The target is a HEAT repeat domain-containing protein from Zetaproteobacteria, or possibly one domain of it. The site is a mostly helical surface with exposed hydrophobic side chains and several acidic residues around them.

Target sequence: MKRLPGALMTDDDSQSSHAGFLLTVLADKDEDACLRENAAVYLGHMDDPMILAALICLASDADQYDRLLERCGNAIAETWDRNRDFDIRPVIDQVTEPAREAIRGWLNSK

Starting antibody Fv: VH: QVQLRESGPGLVKPSQTLSLTCTVSGDSVTTSGLYWNWIRQRPGRGLEWIGYISYDGTTNYNPSLRSRIAISLETAKNQLSLRLSSVSAADTAIYYCARDKGKSYSWSHFIAAEFWGQGTLVTVSS VL: DIQMTQSPSSLSASVGDRVTITCRASHNILAAFNWYQQKPGKAPKLLIYAIFFRQSGVPSRFSGSGSRTDFTLTISSLQPEDFAAYYCQQSRRGIATFGQGTRLEIK

Computed backbone of the complex, before any changes:
């Protein structure tokens, strides 16, 4: 199993390259499941609106398998919890049930 | 605060080359991570993206216009330019330059035009 | 080429109405999708970026939603200054495509 790149670098250009690689891994339906799931986890630690939008869109895709959808839901909830600068309720309504359950699990743990 | 201003001839004859300049203030056109667009709008019609040039001179063009477009940076003047060759009446439009939102996304450029010039009307007519 | 189709092409609504404008893409879009507002005689203004997020200075009555090929701009309580044209826009592989526009008229 391929390992994903390590922690996010602080340089903006390095962050952009790292995020782009992780998004490519996440979006590739033919990629190794462990890599895709880890990519969602790493992406959930980044504060970038484009990354968040990509996670929400993937979490809304019923053609994806449950474990990936759960990871995307966790990443969305973690991102929201850090910033609290958008309304999460429409996101909960839009995403698939596995992602929704993951988000709700985060909200209830408070 | 970044400001953009388009300039060029208001009238161009058919088959000639349309040349426009966008003068930028408040930012450098070579600031790492910034992308600069040309976008046009025919009178009473919708928006059409023409192309971009990045801070490092990398360009990408609308496929439907690609053979006629050249976008370049004039770094000494802090400007970008558009040349559109072999114009016809269909090229009559208001032309805008615009800077994309933020520094980001060198892995895959995301076009989101945040700052716009006022636009300049170019009429193609005999 | 990605095609972007907006609905409706025009609409009239009253102040206070909830207004919805939709945009359908011919291909799946991951995140690179925006909404613009253009008032008569003015340059366009970025309204919503990355599907969901309001640009700085945009009132909270504007919201974006959607995924894959179907996207929505909602104005929760229409105000007189919202009379404008609205355009969706995507980018994919460094190429931008706009929808044909929706003209919003206030009754």
């Amino acid at each position: 199993m391929k390992r994903l790149p390590g922690a996010l670098m602080t340089d903006d250009d390095s962050q952009s390259s790292h995020a782009g690689f992780l998004l490519t891994v996440l979006a590739d339906k033919d990629e190794d499941a462990c890599l895709r799931e880890n990519a969602a986890v790493y992406l959930g630690h980044m504060d970038d609106p484009m990354i968040l939008a990509a996670l929400i869109c993937l979490a809304s895709d019923a053609d994806q398998y449950d474990r990936l959808l759960e990871r995307c839901g966790n990443a969305i909830a973690e991102t929201w919890d850090r910033n609290r600068d958008f309304d999460i309720r429409p996101v909960i309504d839009q995403v698939t049930e596995p992602a929704r359950e993951a988000i709700r699990g985060w909200l209830n743990s408070k | 605060q970044v400001q953009l201003r388009e300039s060029g001839p208001g009238l161009v004859k058919p088959s000639q080359t349309l040349s426009l300049t966008c003068t930028v203030s408040g930012d450098s056109v070579t600031t790492s991570g910034l992308y600069w667009n040309w976008i046009r709008q025919r009178p009473g019609r919708g928006l059409e993206w023409i192309g971009y040039i990045s801070y490092d001179g990398t360009t990408n063009y609308n496929p439907s216009l690609r053979s006629r477009i050249a976008i370049s940076l004039e770094t000494a003047k802090n400007q970008l330019s558009l040349r559109l060759s072999s114009v016809s009446a269909a090229d009559t439009a208001i032309y805008y330059c615009a800077r994309d939102k933020g520094k980001s996304y060198s892995w895959s450029h995301f076009i989101a035009a945040e700052f716009w010039g006022q636009g300049t009307l170019v009429t193609v007519s005999s | 080429d990605i095609q972007m189709t907006q609905s409706p092409s025009s609409l009239s609504a009253s102040v206070g109405d909830r207004v919805t404008i939709t945009c359908r893409a011919s291909h799946n879009i991951l995140a690179a999708f925006n909404w613009y507002q253009q008032k008569p005689g003015k340059a366009p203004k970025l309204l919503i970026y990355a599907i969901f997020f309001r640009q700085s200075g945009v009132p909270s009555r504007f919201s974006g939603s959607g995924s894959r090929t179907d996207f929505t701009l909602t104005i929760s309580s229409l105000q007189p200054e919202d009379f404008a044209a609205y355009y969706c826009q995507q980018s994919r592989r460094g190429i931008a495509t706009f929808g044909q526009g929706t003209r919003l008229e206030i009754k």

Numbering is sequential along each chain. All structures and binding effects here are model predictions, not experimental findings.

At the start, heavy Trp107 in CDR-H3 lies against target Ser16, Gly20 and Leu23, while heavy Tyr105 hydrogen-bonds to Ser16 and Asp48. The light chain covers target Pro49, Met50 and the helix through Cys57. This Fv is our initial working design.

Due to heavy W107L/F110M and light A32L/F53M, the predicted interaction is severely undermined. Three aromatics give way to aliphatic side chains: heavy Trp107, heavy Phe110 on target Met50, and light Phe53 on target Pro49 and Leu52. Light Ala32, at the edge of Met50, also grows. Losing so much flat surface may be the trouble, but the mutant cannot be placed reliably, and we keep the starting Fv.

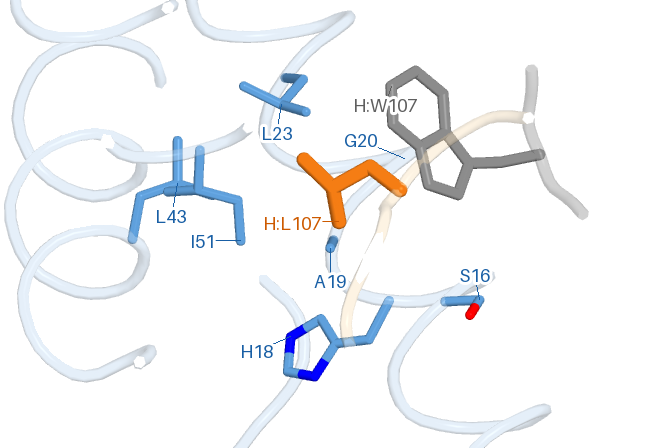
Heavy W107L near target Ser16, Gly20 and Leu23, with the old side chain gray, the new one orange and target residues blue. The close-ups each come from a single predicted structure, whose polar contacts are dashed; some don't hold up in repeat predictions, and the text doesn't count them.

Here's the takeaway for heavy S104N/F110D and light A31P/F53W: predicted binding improves greatly. In CDR-L2, light Trp53 keeps the contacts with target Pro49 and Leu52, extends to Ile56 and Phe86, and hydrogen-bonds to the Pro49 backbone. An indole offers both more surface and a donor that phenylalanine lacks, a plausible advantage, though the four mutations share the credit. Heavy Asp110 stays against target Met50, light Pro31 inherits the alanine's contacts, and heavy Asn104 just reaches target Asp12. This becomes the working design.

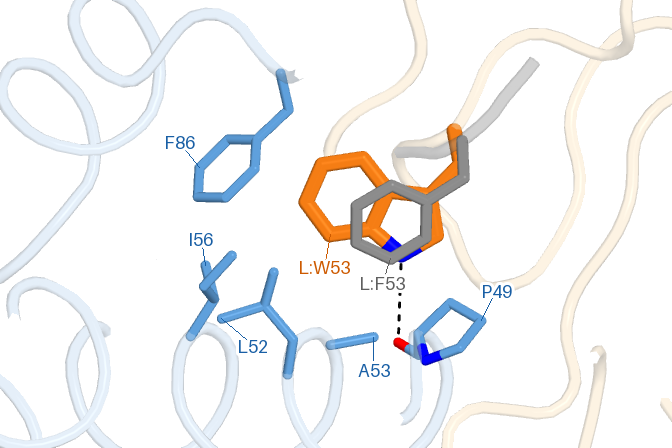
Light F53W with target Pro49, Leu52, Ile56 and Phe86.

In the heavy S106Y mutant, predicted recognition of the target is poorer than in the working design. The CDR-H3 serine brushes target Asp48 and Met50, whereas the tyrosine only grazes Gly20 and Thr24, and neighboring heavy Trp107 loses target Ile51. In this setting the ring seems to disturb the loop without settling against the helix, and it is not kept.

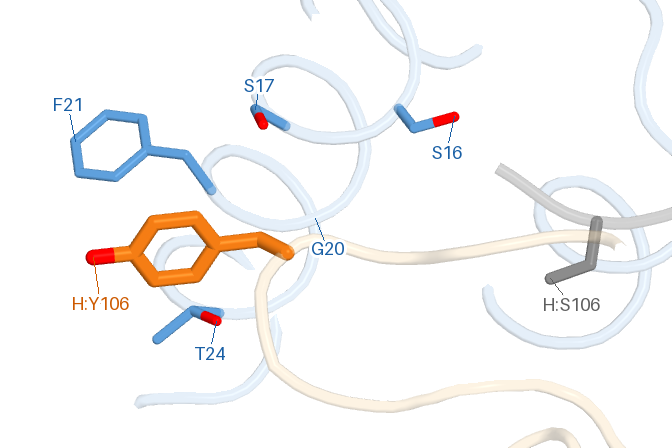
Heavy S106Y with target Gly20, Phe21 and Thr24.

Next comes the binder carrying heavy W107Y and light P31W, which is predicted to fall far short of the working design. Heavy Trp107 spans target Ser16, Ala19, Gly20, Leu23 and Ile51 and makes a backbone hydrogen bond to Asp48; tyrosine retains only a faint touch on Gly20. In CDR-L1, light Trp31 reaches target Leu23 and keeps Met50 but gives up Ala53 and Ala54. The binder shifts, perhaps because one side chain now fills too little space and the other too much. We keep neither.

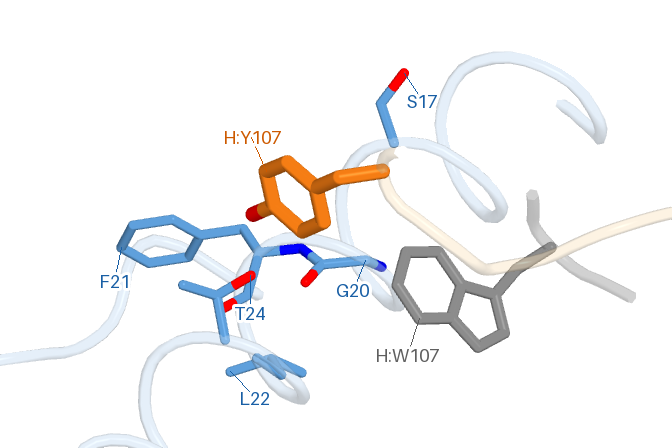
Heavy W107Y with target Ser17, Gly20 and Phe21.

With heavy Y105W and light A32M/F52L/W53L, predicted binding weakens sharply. Light Phe52 and Trp53 together cover target Pro49, Leu52, Ala53, Ile56, Cys57, Phe86 and Gln94. Leucines have less reach and cannot supply the indole's hydrogen bond. Meanwhile, heavy 105 and light 32 both grow beside target Met50, which may crowd it. No dependable binding mode emerges to separate these explanations, and the working design stands.

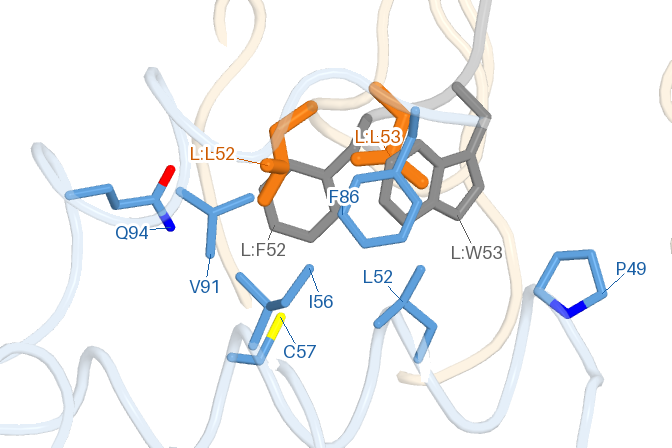
Light W53L/F52L with target Pro49, Leu52, Ile56, Cys57 and Phe86.

Due to heavy S106V, the modelled interaction is badly undermined. The valine leaves target Asp48 and Met50 and only skims Ser16. The binder moves, separating heavy Trp107 from target Ile51 and light Ile29 from target Ala27. Serine's own contacts are too slight to explain this, so I suspect the beta-branched side chain alters the loop's shape. Serine stays.

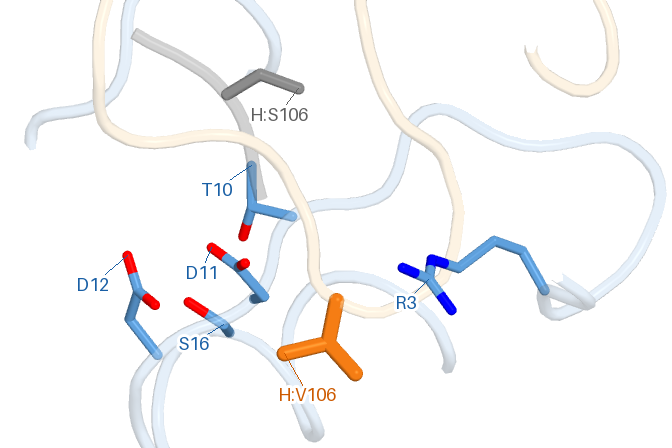
Heavy S106V with target Thr10, Asp12 and Ser16.

The takeaway for heavy D110P and light I29V/L30I/F52L is that predicted binding deteriorates. Light Val29 loses the isoleucine's contact with target Ala27, and light Leu52 holds Ala53 and Ile56 but no longer reaches Cys57 or Gln94. Heavy Pro110 still meets target Met50, and light Ile30 picks up Ala54 and Cys57. However, the binder shifts and heavy Trp107 loses target Ser16 and Ile51. The gains apparently do not cover the losses, and we drop all four mutations.

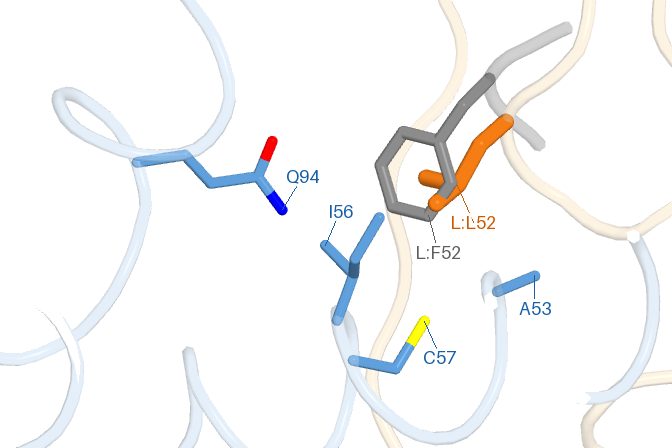
Light F52L with target Ala53, Ile56, Cys57 and Gln94.

In the heavy S106Y/E114D mutant, predicted recognition improves over the working design. This time heavy Tyr106 settles against target Gly20 and Phe21, where the absence of a glycine side chain lets a ring approach the helix closely. Heavy Tyr105 regains Ser16 and its hydrogen bond to Asp48, while heavy Trp107 releases Ser16, Ala19 and Leu23. Since S106Y alone is unfavorable, E114D makes the difference in this pairing, yet neither glutamate nor aspartate makes steady target contact. An indirect effect on CDR-H3 conformation is my best guess. Both mutations enter the working design.

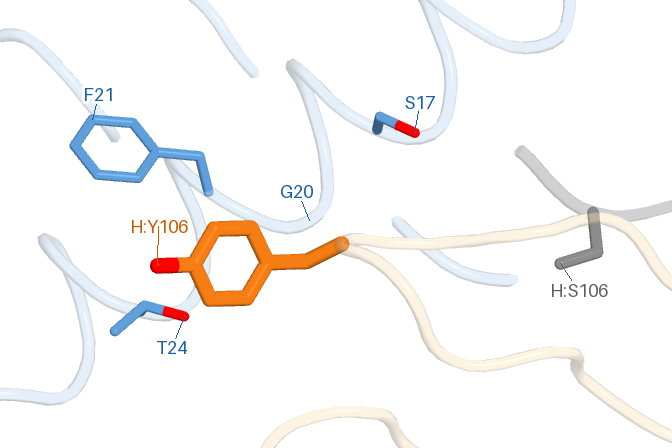
Heavy S106Y with target Ser17, Gly20, Phe21 and Thr24.

The binder carrying light I29F is predicted to outperform the working design. In CDR-L1, isoleucine touches target Leu23 and Ala27; phenylalanine keeps Leu23 and trades Ala27 for Gly20 and Thr24. Heavy Tyr105 also closes onto Gly20. This single mutation suggests that a broad ring suits the shallow helix face better than a branched chain, even though light Arg68 now sits near the like charge of target Lys29. We carry Phe29 forward.

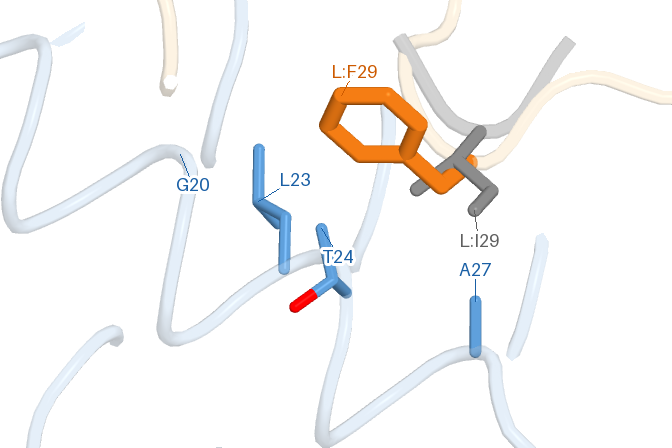
Light I29F with target Gly20, Leu23, Thr24 and Ala27.

With heavy N104S and light I51L, predicted binding weakens drastically. By now heavy Asn104 makes backbone hydrogen bonds with target Ser16 and Ser17, while light Ile51 only brushes target Cys57. The mutant has no reliable placement. Asparagine may support the present loop shape, but the starting Fv accommodates serine here, and the leucine could equally be responsible. Both are discarded.

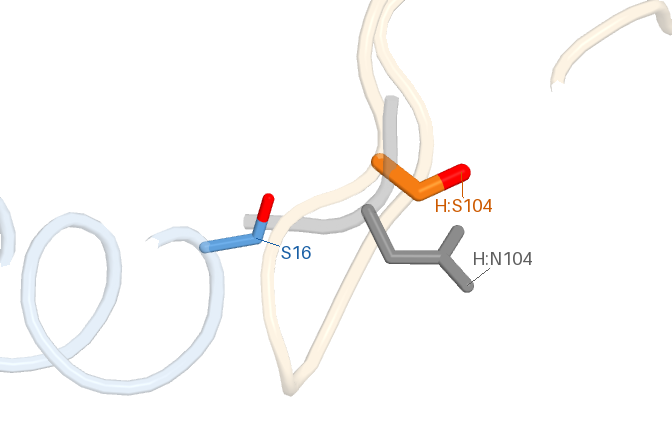
Heavy N104S with target Ser16.

Due to heavy N104G/Y105S/Y106S and light F52K, the computed interaction is deeply undermined. The two heavy tyrosines cover target Ser16, Gly20, Phe21, Thr24, Asp48 and Met50, an area serines cannot span, and glycine probably loosens the loop. Lysine at light 52 puts a charge where a ring meets target Ala53, Ile56 and Cys57. Any of these could explain why no convincing complex forms, and the working design is unchanged.

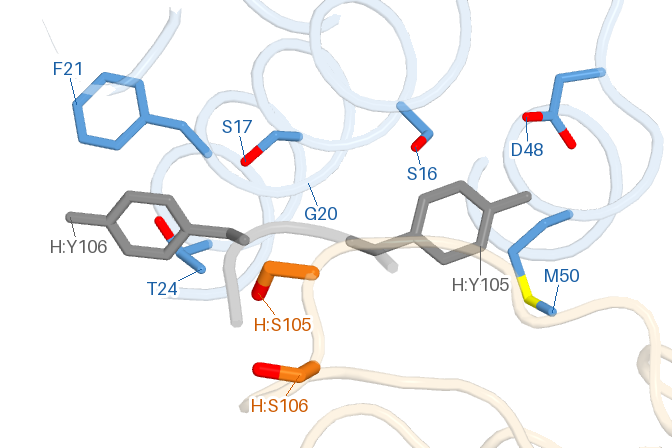
Heavy Y105S/Y106S with target Ser16, Gly20, Phe21, Asp48 and Met50.

For heavy S32Y and light F29I/P31S/F52S, the takeaway is that predicted binding deteriorates steeply. Light 29 reverts to its less favorable isoleucine. Serines replace light Pro31, on target Met50, Ala53 and Ala54, and light Phe52 further along that helix, likely leaving nonpolar surface poorly covered. Heavy 32, in CDR-H1 at the fringe of target Thr10, becomes much bulkier. The mutant's position is too uncertain to apportion blame, and we set it aside.

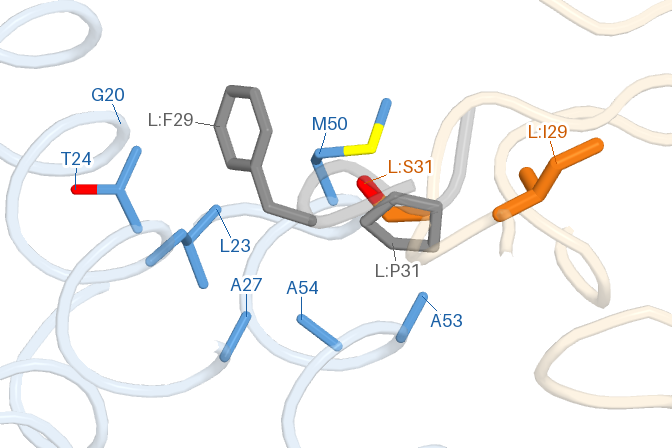
Light P31S/F29I with target Gly20, Leu23, Met50, Ala53 and Ala54.

In the mutant with heavy K103N/N104L/Y105L and light F29M, predicted recognition is far poorer than in the working design. Asparagine cannot replace the salt bridge from heavy Lys103 to target Asp12, leucine cannot replace the Tyr105 hydroxyl, and methionine lacks the flat face of light Phe29. Heavy 104 also turns hydrophobic beside target Ser16 and Ser17. These are plausible costs only, since the complex is not modelled reliably, and none of the mutations is kept.

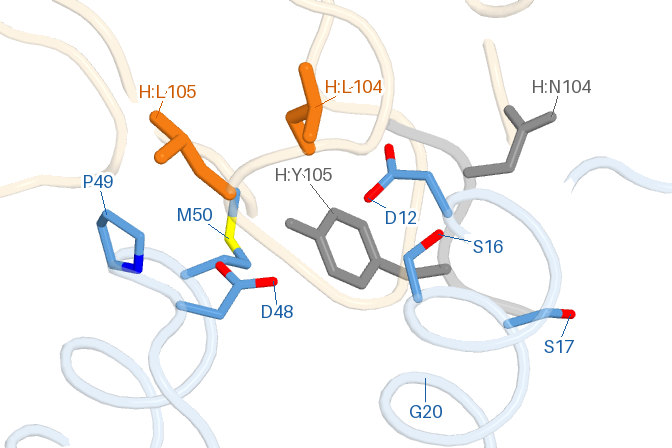
Heavy Y105L/N104L with target Ser16, Ser17, Asp48 and Met50.

The binder carrying heavy Y105F is predicted to underperform the working design. The ring still meets target Gly20, Asp48 and Met50, and trades Ser16 for Ala19 and Ile51, but the hydrogen bond to Asp48 disappears. Heavy Lys103 also loses its contact with Ser16, and heavy Asn104 its hydrogen bond there. Only a hydroxyl has been removed, so that group probably holds the loop in register. Tyrosine stays.

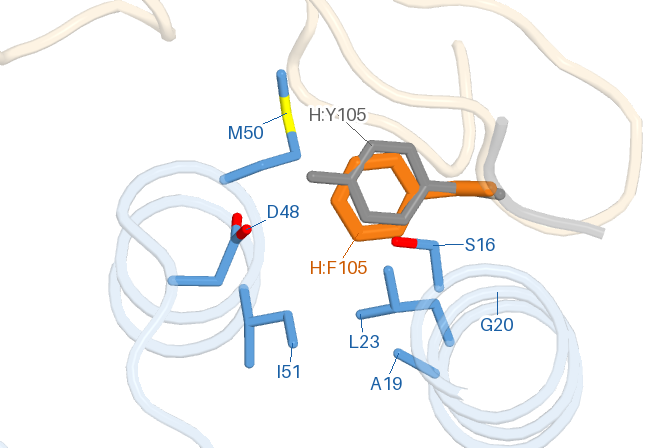
Heavy Y105F with target Ser16, Ala19, Gly20, Asp48, Met50 and Ile51.

With heavy Y55S and light L30N, predicted binding weakens greatly. In CDR-H2, heavy Tyr55 hydrogen-bonds to target Asp13, which serine seems too short to reach. Light Leu30 rests on target Met50, and the polar asparagine makes no steady contact. Heavy Tyr106 also loses target Thr24, and light Phe29 loses Gly20. New contacts, including a salt bridge from light Arg68 to target Asp63, evidently do not compensate, so we keep the working design.

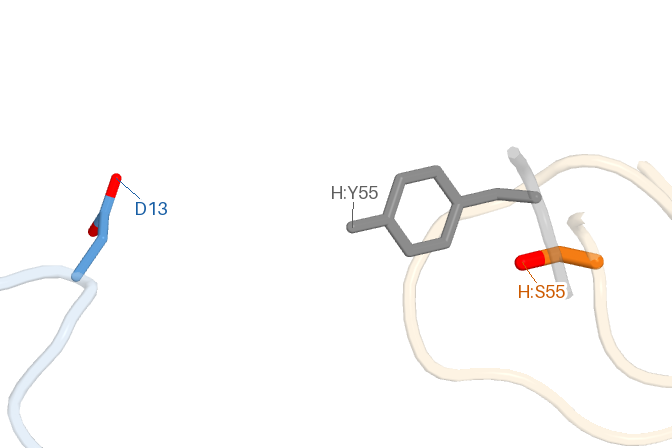
Heavy Y55S with target Asp13.

Due to heavy S32G/K103M, the predicted interaction is strongly undermined. Methionine is long like lysine but uncharged, so heavy 103 loses its salt bridge to target Asp12 and moves from Ser16 to Asp48. Heavy Tyr105 loses packing against Ser16 and Asp48, and heavy Tyr106 against Thr24. Glycine at heavy 32 gives up only a marginal touch on target Thr10, making the lost charge the likelier cause, though it is not tested alone. Neither mutation is retained.

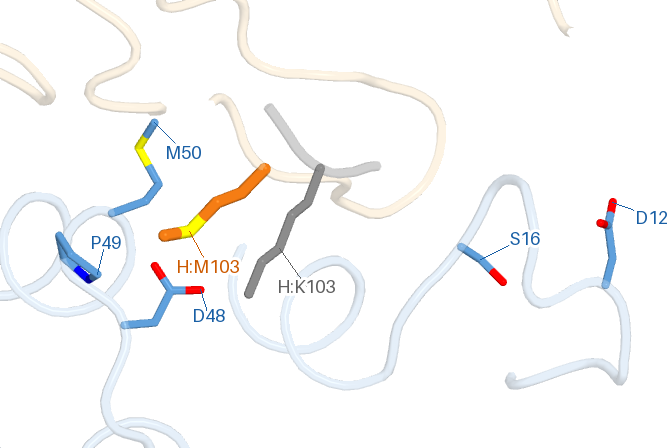
Heavy K103M with target Asp12, Ser16 and Asp48.

The best design overall carries heavy S104N/S106Y/F110D/E114D and light I29F/A31P/F53W. It is predicted to bind far better than the starting Fv, with a confidently modelled interface.

Final sequence: VH: QVQLRESGPGLVKPSQTLSLTCTVSGDSVTTSGLYWNWIRQRPGRGLEWIGYISYDGTTNYNPSLRSRIAISLETAKNQLSLRLSSVSAADTAIYYCARDKGKNYYWSHDIAADFWGQGTLVTVSS VL: DIQMTQSPSSLSASVGDRVTITCRASHNFLPAFNWYQQKPGKAPKLLIYAIFWRQSGVPSRFSGSGSRTDFTLTISSLQPEDFAAYYCQQSRRGIATFGQGTRLEIK

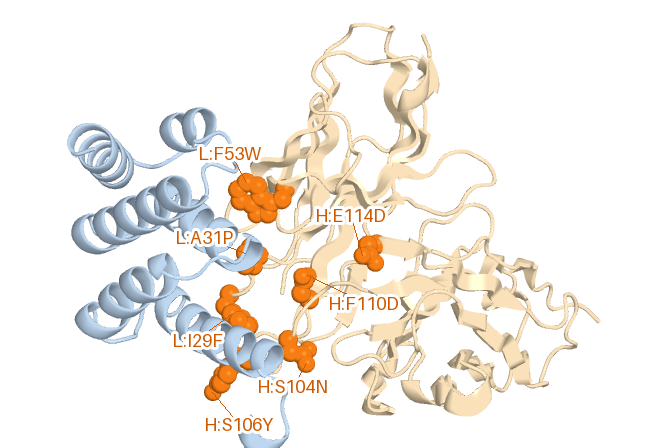
The final complex, with the target pale blue, the binder pale orange and side chains that differ from the start as orange spheres.

For this target, the predictions favor aromatic rings on the helix faces and polar partners for the aspartates. Heavy Tyr106, paired with Asp114, and light Phe29 cover the target surface from Gly20 to Thr24. Light Phe52 and Trp53 cover Pro49 through Cys57, with the indole also bonding to the Pro49 backbone. Around target Met50, they favor nonpolar light Leu30 and compact Pro31, while heavy 110 need not be aromatic.

On the polar side, they favor heavy Tyr105 with its hydroxyl for target Asp48, heavy Lys103 for Asp12, heavy Tyr55 for Asp13, and heavy Asn104 along Ser16 and Ser17. The clearest things to avoid are phenylalanine at heavy 105, valine at heavy 106, and Tyr106 without Asp114. Shrinking the interface aromatics, neutralizing heavy Lys103 or making the light-chain contacts polar also looks costly, though that evidence comes mostly from combined mutations.